# Nanobody recognition of the nitrite reductase small subunit

A site made mostly of loops, with acidic and basic side chains close together, poses a chemical problem: a binder must replace the water around polar groups while accommodating both kinds of charge. The target here, the small subunit of a bacterial nitrite reductase [NAD(P)H], presented such a site to a 123-residue nanobody.

Target sequence: MDKGKGGKYMNTQQVNLGSIDQIGLGHGHCFIVEGKKIAVFRLRGGELKAIEHLCPHDQGPLADGMIGDGKVVCPLHGHKFDLSTGEGSEGRECVKVFKIEEKDGQIFVEVF

Starting nanobody: QVQLQESGGGLVQPGGSLRLSCAASGFTEYPYGMGWVRQAPGEGREWVSAINVISGRAYYADSVKGRFTIARDNVKNTLYLLMDSLKSDDTAVYYCARQAGGGRYDGLEYAYWGQGTQVTVSS

Backbone model:
């Protein structure tokens, strides 16, 4: 519960998604967190990225998309999204990016 | 809480220029898109421009491309719309808007809206 100060809305709840081993290197996995589908990717350098799971163009399952050059490719129509900014390469669209970190082999995401 | 407040509207002659401002506060989520949407008298809302506040990439409707420039000031957390070569067709209430999640920039599904600022282009 936040005290009323200028940055109070930054006090979001982290949700533990479990072991990082659920996600293979270079792969994504869809998690359902409080009814929201979140695609989490484990990059080959070990970095975690988290975005909305459903492609805004076609509802494609981004967690199943191919990863390369810091982007994911939607498996349905090939729209690409930057995993750091959420920005779509095919034009006027984006996906929300979530803060995510690994602590002691566990995945923590900020959904709100 | 998220708040958006526009300013800078007014009366201008055809060919003139205006700069609209949108002061944004209470945003803790990123990345997100912010943009401008306008509504002329008796008409529906028309998307004008948007920017991804993380990447800085800007997008424009064809009707304003080359005449309008969207920009942001990261220090002031302020979004601008620089409007040049104004035409009577640009007369409208201009709204600042921000997404809550992902989606299309050129739609009307923005989650947060300002109160609007009137731009009138008349001789």
């Amino acid at each position: 519960m936040d005290k009323g100060k200028g940055g109070k809305y930054m006090n979001t709840q982290q949700v533990n998604l479990g072991s990082i081993d659920q996600i293979g290197l270079g792969h994504g996995h869809c998690f359902i967190v409080e009814g929201k589908k979140i695609a989490v990717f484990r990059l080959r350098g070990g970095e975690l990225k988290a975005i909305e799971h459903l492609c805004p163009h076609d509802q494609g399952p981004l967690a199943d998309g191919m990863i390369g050059d810091g982007k994911v490719v939607c498996p349905l129509h090939g729209h690409k999204f930057d995993l750091s900014t959420g920005e779509g390469s095919e034009g006027r669209e984006c996906v929300k990016v979530f803060k995510i970190e690994e602590k002691d082999g566990q995945i923590f995401v900020e959904v709100f | 809480q998220v708040q958006l407040q526009e300013s800078g509207g007014g009366l201008v002659q055809p060919g003139g220029s205006l700069r609209l401002s949108c002061a944004a506060s209470g945003f803790t989520e990123y990345p997100y898109g912010m943009g401008w949407v306008r509504q002329a008298p008796g008409e529906g809302r028309e998307w004008v421009s948007a920017i991804n506040v993380i990447s800085g990439r800007a997008y424009y409707a064809d009707s304003v491309k080359g005449r309008f420039t969207i920009a942001r000031d990261n220090v002031k957390n302020t979004l601008y719309l620089l409007m040049d070569s104004l035409k009577s067709d640009d007369t409208a209430v201009y709204y600042c808007a921000r997404q809550a999640g992902g989606g299309r920039y050129d739609g009307l599904e923005y989650a947060y809206w300002g109160q609007g600022t009137q731009v009138t282009v008349s001789s």

All structures and effects on binding were computed, and none was measured. Each variant was built on and compared with the reference, the best design up to that point. Numbering is sequential along each chain, and residues belong to the nanobody unless marked as the target's.

## CDR3 and its neighboring loops

Placed in the starting design, p.Asn52His/p.Tyr105Arg shifted predicted binding very unfavorably. Asn52 had rested against target Glu87, while Tyr105 lay along target Arg92 to Cys94 and shared a main-chain hydrogen bond with that arginine. The variant could not be positioned reliably, and neither mutation could be blamed alone.

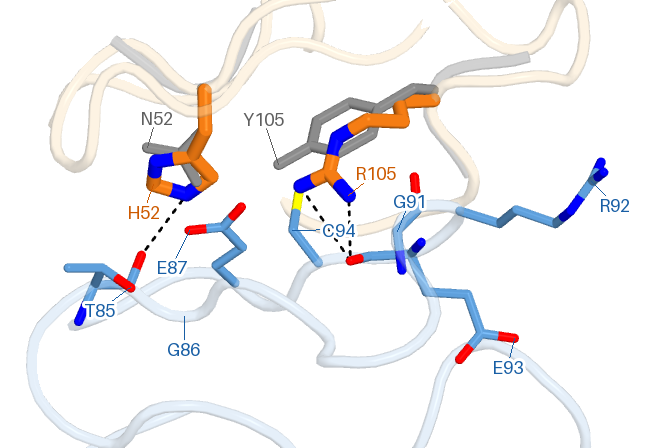
The p.Asn52His/p.Tyr105Arg sites, with old side chains gray, new ones orange and target residues, including Glu87 and Arg92, blue. Throughout, dashed lines are the polar contacts of just the one model drawn; the description keeps to bonds found in a majority of the models.

In silico, p.Tyr30Gln/p.Asp106Thr lowered affinity. Tyr30 had contacted target Lys99, and Asp106 had formed a salt bridge with target Arg92. Losing that charge pair was a plausible cost, though no dependable complex emerged to show it.

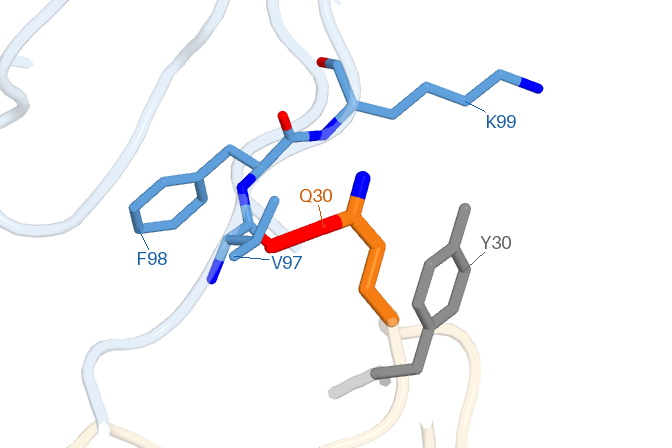
The p.Tyr30Gln site with target Val97, Phe98 and Lys99.

## CDR1 near target Cys94 and Lys96

The short version for p.Tyr32Ala: likely better binding, and a new reference. Tyr32 had made no stable contact, whereas Ala32 sat against target Cys94. Pro31 lost contact with target Thr85 and Val97, but Asn52 gained hydrogen bonds to target Glu87 and the target Thr85 backbone, and Tyr105 also bonded to that glutamate. Removing the ring may have let the loops settle differently.

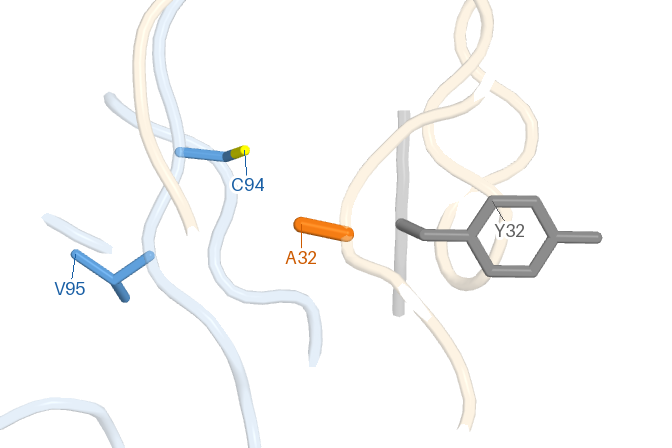
The p.Tyr32Ala site with target Cys94 and Val95.

Added to the reference, p.Glu29Asp/p.Gly101Ala shifted modelled binding favorably and was carried forward. The shorter Asp29 kept the salt bridge to target Lys96. In CDR3, Ala101 only grazed target Glu52, as glycine had, while the Ala100 backbone gained a hydrogen bond to target Lys96. Either mutation could have been responsible.

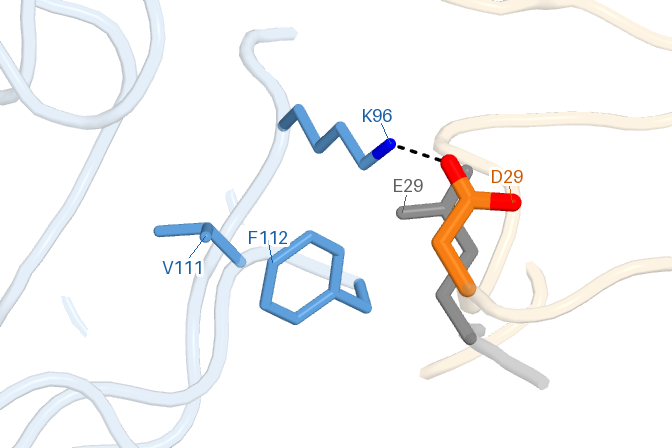
The p.Glu29Asp site with target Lys96, Val111 and Phe112.

## The CDR3 contacts and the CDR1 and CDR2 flanks

By calculation, p.Asp106Trp lowered affinity sharply. An indole cannot replace a carboxylate in the salt bridge to target Arg92, which may explain why no reliable binding mode was found.

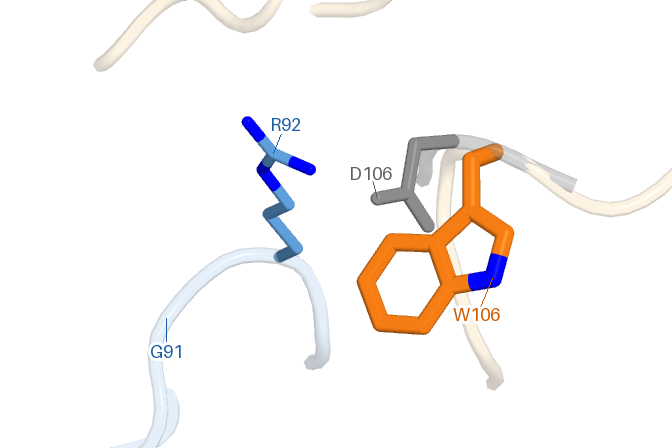
The p.Asp106Trp site with target Gly91 and Arg92.

The prediction for p.Tyr30Asp/p.Val53Trp was better binding, and the variant became the reference. Tyr30 had brushed target Lys96 and Lys99, Asp30 brushed only the former, and position 53 made no lasting contact before or after. Asn52 and Tyr105 lost their hydrogen bonds to target Glu87, and Asp29 lost packing against target Lys96. Negative charge near the lysines may have helped, but the contacts did not explain the gain.

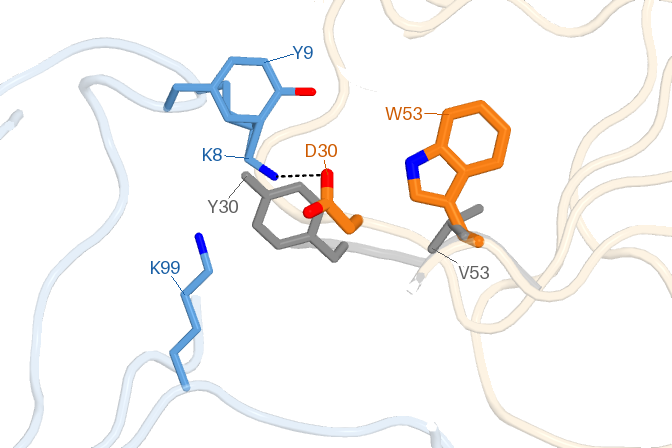
The p.Tyr30Asp/p.Val53Trp sites with target Lys8, Tyr9 and Lys99.

In this reference, p.Ser55Asn/p.Gly103Arg shifted computed binding very unfavorably and left the pose uncertain. Ser55 had touched target Thr85 and hydrogen-bonded to target Glu87, while Gly103 had paired backbone to backbone with target Cys94. So close an approach may leave little room for arginine.

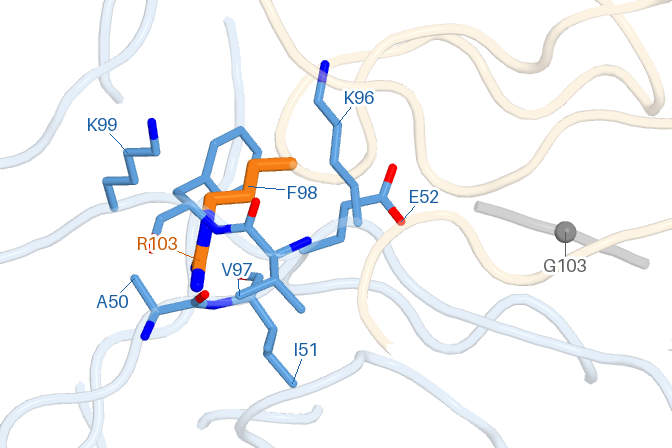
The p.Gly103Arg mutation laid onto the earlier design's pose, with target Glu52 and Lys96 to Lys99.

In silico, p.Thr28Tyr/p.Asp106Trp greatly reduced affinity, with no trustworthy complex. Thr28 had only skimmed target Phe112. Trp106, which removed the salt bridge to target Arg92, had already done comparable harm alone, so little could be learned about Tyr28.

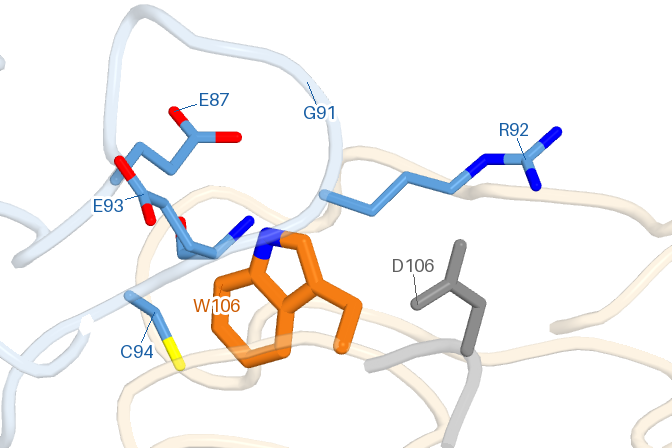
The p.Asp106Trp mutation laid onto the earlier design's pose, with target Glu87 and Gly91 to Cys94.

The short version for p.Asp30Tyr/p.Ala58Pro: likely no change in binding, and the reference stayed. Tyr30 traded a glancing contact with target Lys96 for packing against target Lys99, while position 58 remained without a steady partner. New packing of Thr28 on target Asn11 and Asp29 on target Lys96 brought no net benefit.

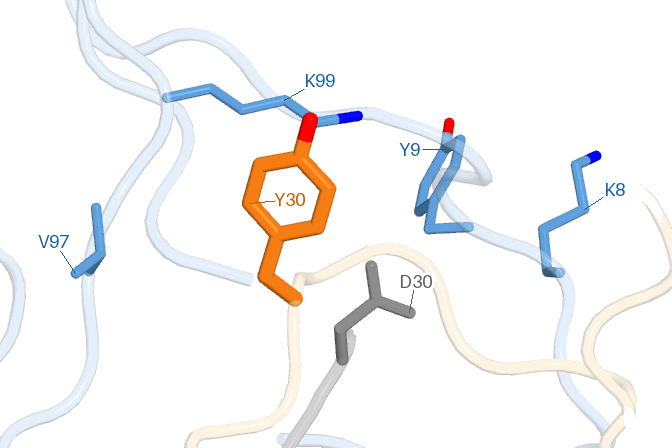
The p.Asp30Tyr site with target Lys8, Tyr9, Val97 and Lys99.

Introduced alone, p.Asp106Tyr moved predicted binding far in the unfavorable direction and gave no settled pose. As with tryptophan, an aromatic ring apparently could not stand in for the negative charge facing target Arg92.

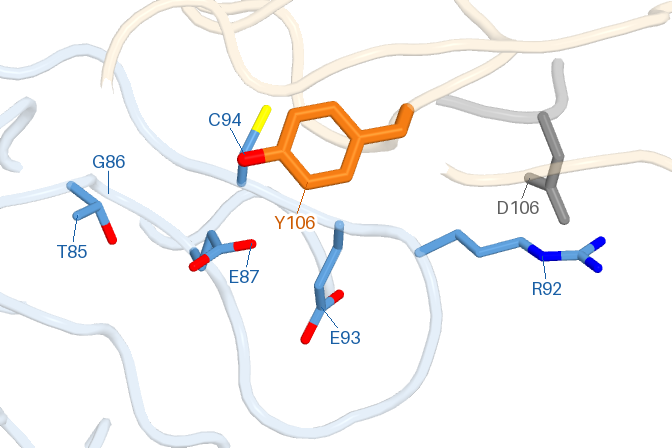
The p.Asp106Tyr mutation laid onto the earlier design's pose, with target Glu87 and Arg92 to Cys94.

## Along target Arg92 to Lys99

In the model, p.Asp29Phe/p.Asp30Tyr lowered affinity steeply. Phe29 lay against target Lys96 and Phe112 but gave up the salt bridge, and Tyr30, like the aspartate, hardly reached that lysine. Restored hydrogen bonds from Asn52 and Tyr105 to target Glu87 did not compensate.

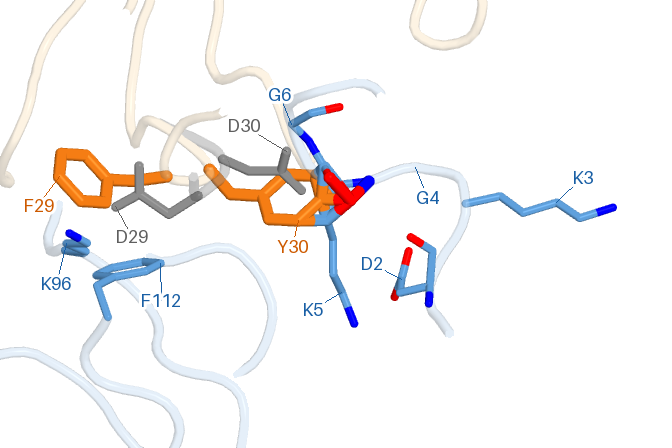
The p.Asp29Phe/p.Asp30Tyr sites with target Lys96, Phe112 and Asp2 to Gly6.

The forecast for p.Gly103Ile/p.Tyr105Gln was much worse binding. Gly103 and Tyr105 had made main-chain hydrogen bonds to target Cys94 and Arg92, respectively. Added bulk at 103 or lost ring packing at 105 could have disturbed this pairing, but the new geometry was too uncertain to tell.

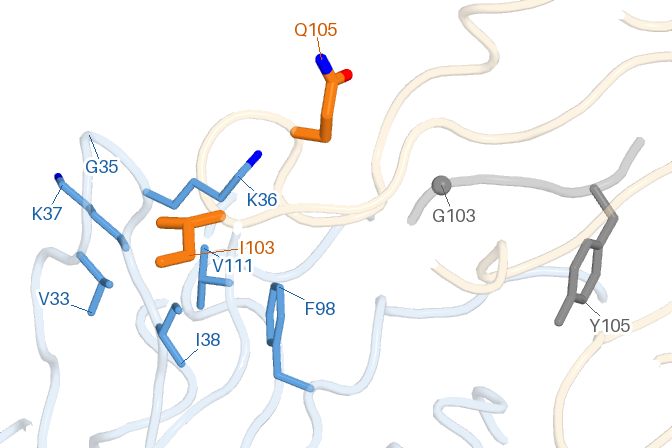
The p.Gly103Ile/p.Tyr105Gln variant laid onto the earlier design's pose, with target Val33 and Gly35 to Ile38.

Placed in the reference, p.Asp30Tyr/p.Ala32Gly shifted expected binding unfavorably. Tyr30 reached target Val97 and Lys99, but Gly32 lost the contact that Ala32 by then made with target Lys96. Since Tyr30 had been tolerated alongside Pro58, the missing methyl group was the likelier cause.

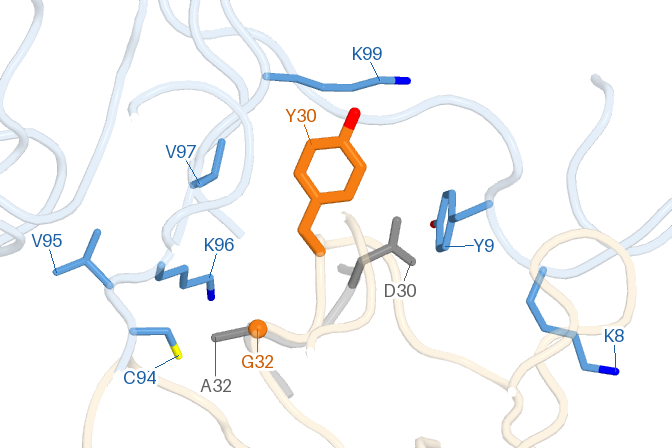
The p.Asp30Tyr/p.Ala32Gly sites with target Cys94 to Val97 and Lys99.

In silico, p.Ile54Lys lowered affinity. Both side chains at this CDR2 position leaned on target Thr85 and Val97, so the contacts alone gave no explanation. A branched hydrocarbon may suit that patch better than a flexible, charged chain.

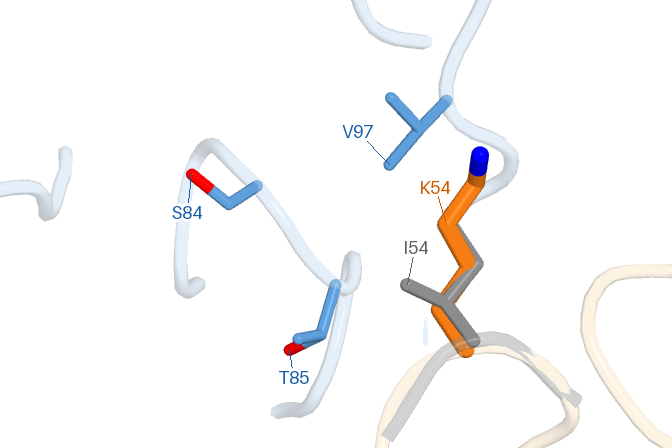
The p.Ile54Lys site with target Ser84, Thr85 and Val97.

The short version for p.Asp29Leu/p.Asp30Tyr: likely much worse binding. Leu29 lost the salt bridge to target Lys96 and scarcely met target Phe112, while Tyr30 settled against target Lys99. As with Phe29, the result suggested that target Lys96 needed a polar partner, although both variants also changed position 30.

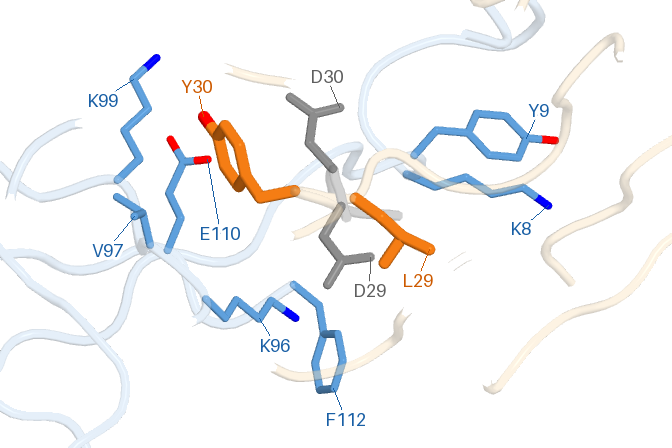
The p.Asp29Leu/p.Asp30Tyr sites with target Lys96, Lys99 and Phe112.

On the reference, p.Phe27Tyr/p.Gly103Val shifted computed binding very unfavorably. Neither residue at 27 engaged the target steadily, and Val103 kept the backbone hydrogen bond to target Cys94. The contacts left the loss unexplained, though valine may have strained a conformation that suited glycine.

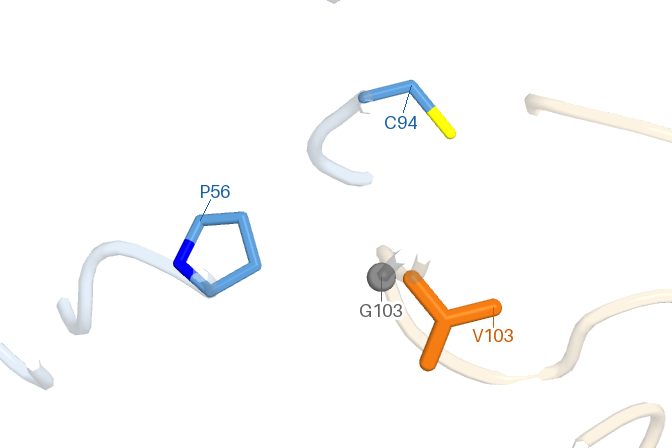
The p.Gly103Val site with target Pro56 and Cys94.

By calculation, p.Asp29Gln left affinity about where it was, and it was not kept. Gln29 replaced the salt bridge to target Lys96 with a hydrogen bond, stayed against target Phe112, and bonded to the backbone of target Glu110 and Val111. A neutral amide with these partners apparently could substitute for the charge.

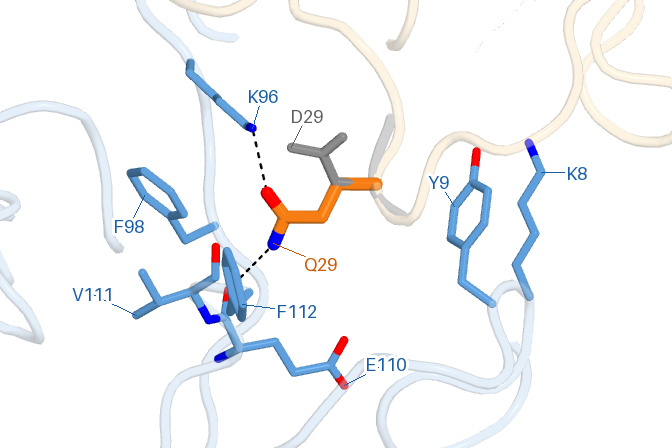
The p.Asp29Gln site with target Lys96, Glu110, Val111 and Phe112.

The prediction for p.Gly102Phe/p.Tyr105Val was far weaker binding. The Gly102 backbone had hydrogen-bonded to target Glu52, and Tyr105 had covered target Arg92 and Cys94. Without a credible pose, crowding at 102 and lost packing at 105 both remained possible causes.

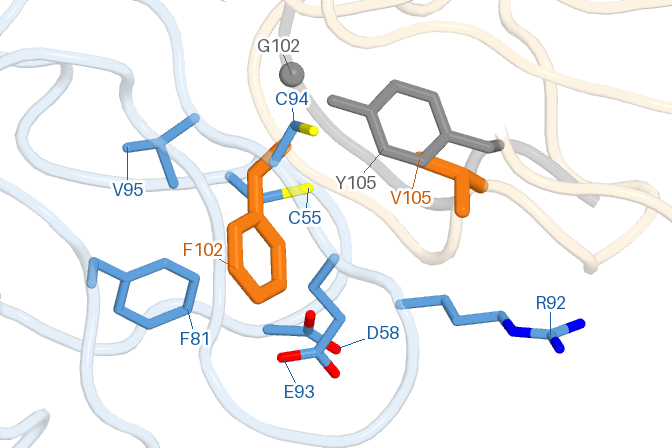
The p.Gly102Phe/p.Tyr105Val sites with target Cys55, Asp58 and Arg92 to Val95.

## The whole interface

The best design overall carried p.Glu29Asp/p.Tyr30Asp/p.Tyr32Ala/p.Val53Trp/p.Gly101Ala. It was predicted to bind far better than the start, with a confidently modelled interface.

Final nanobody: QVQLQESGGGLVQPGGSLRLSCAASGFTDDPAGMGWVRQAPGEGREWVSAINWISGRAYYADSVKGRFTIARDNVKNTLYLLMDSLKSDDTAVYYCARQAAGGRYDGLEYAYWGQGTQVTVSS

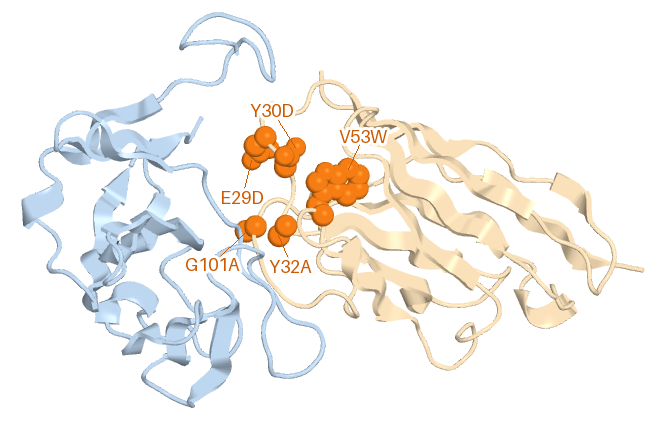
The final complex, with the target pale blue, the nanobody pale orange and side chains that differ from the start as orange spheres.

The predictions favored a CDR3 that met the target through its main chain, with Gly102 at target Glu52, Gly103 at target Cys94 and Tyr105 along target Arg92. They also favored an acidic Asp106 paired with that arginine, which Trp47, Tyr59 and the Tyr60 backbone helped surround. Evidence was most direct for Asp106, since positions 102, 103 and 105 changed only alongside other mutations.

In CDR1, the favored residues were an acid or amide at 29, facing target Lys96, and a small alanine at 32. In CDR2, hydrophobic Ile54 suited target Thr85 and Val97, while Ser55 and Tyr59 supplied hydrogen bonds to target Glu87. Asp30 and Trp53 helped as a pair, for unclear reasons.

The predictions argued against aromatic residues at 106 and lysine at 54 and, less directly, against hydrophobic residues at 29, glycine at 32, bulk at 102 or 103, and removal of the Tyr105 ring.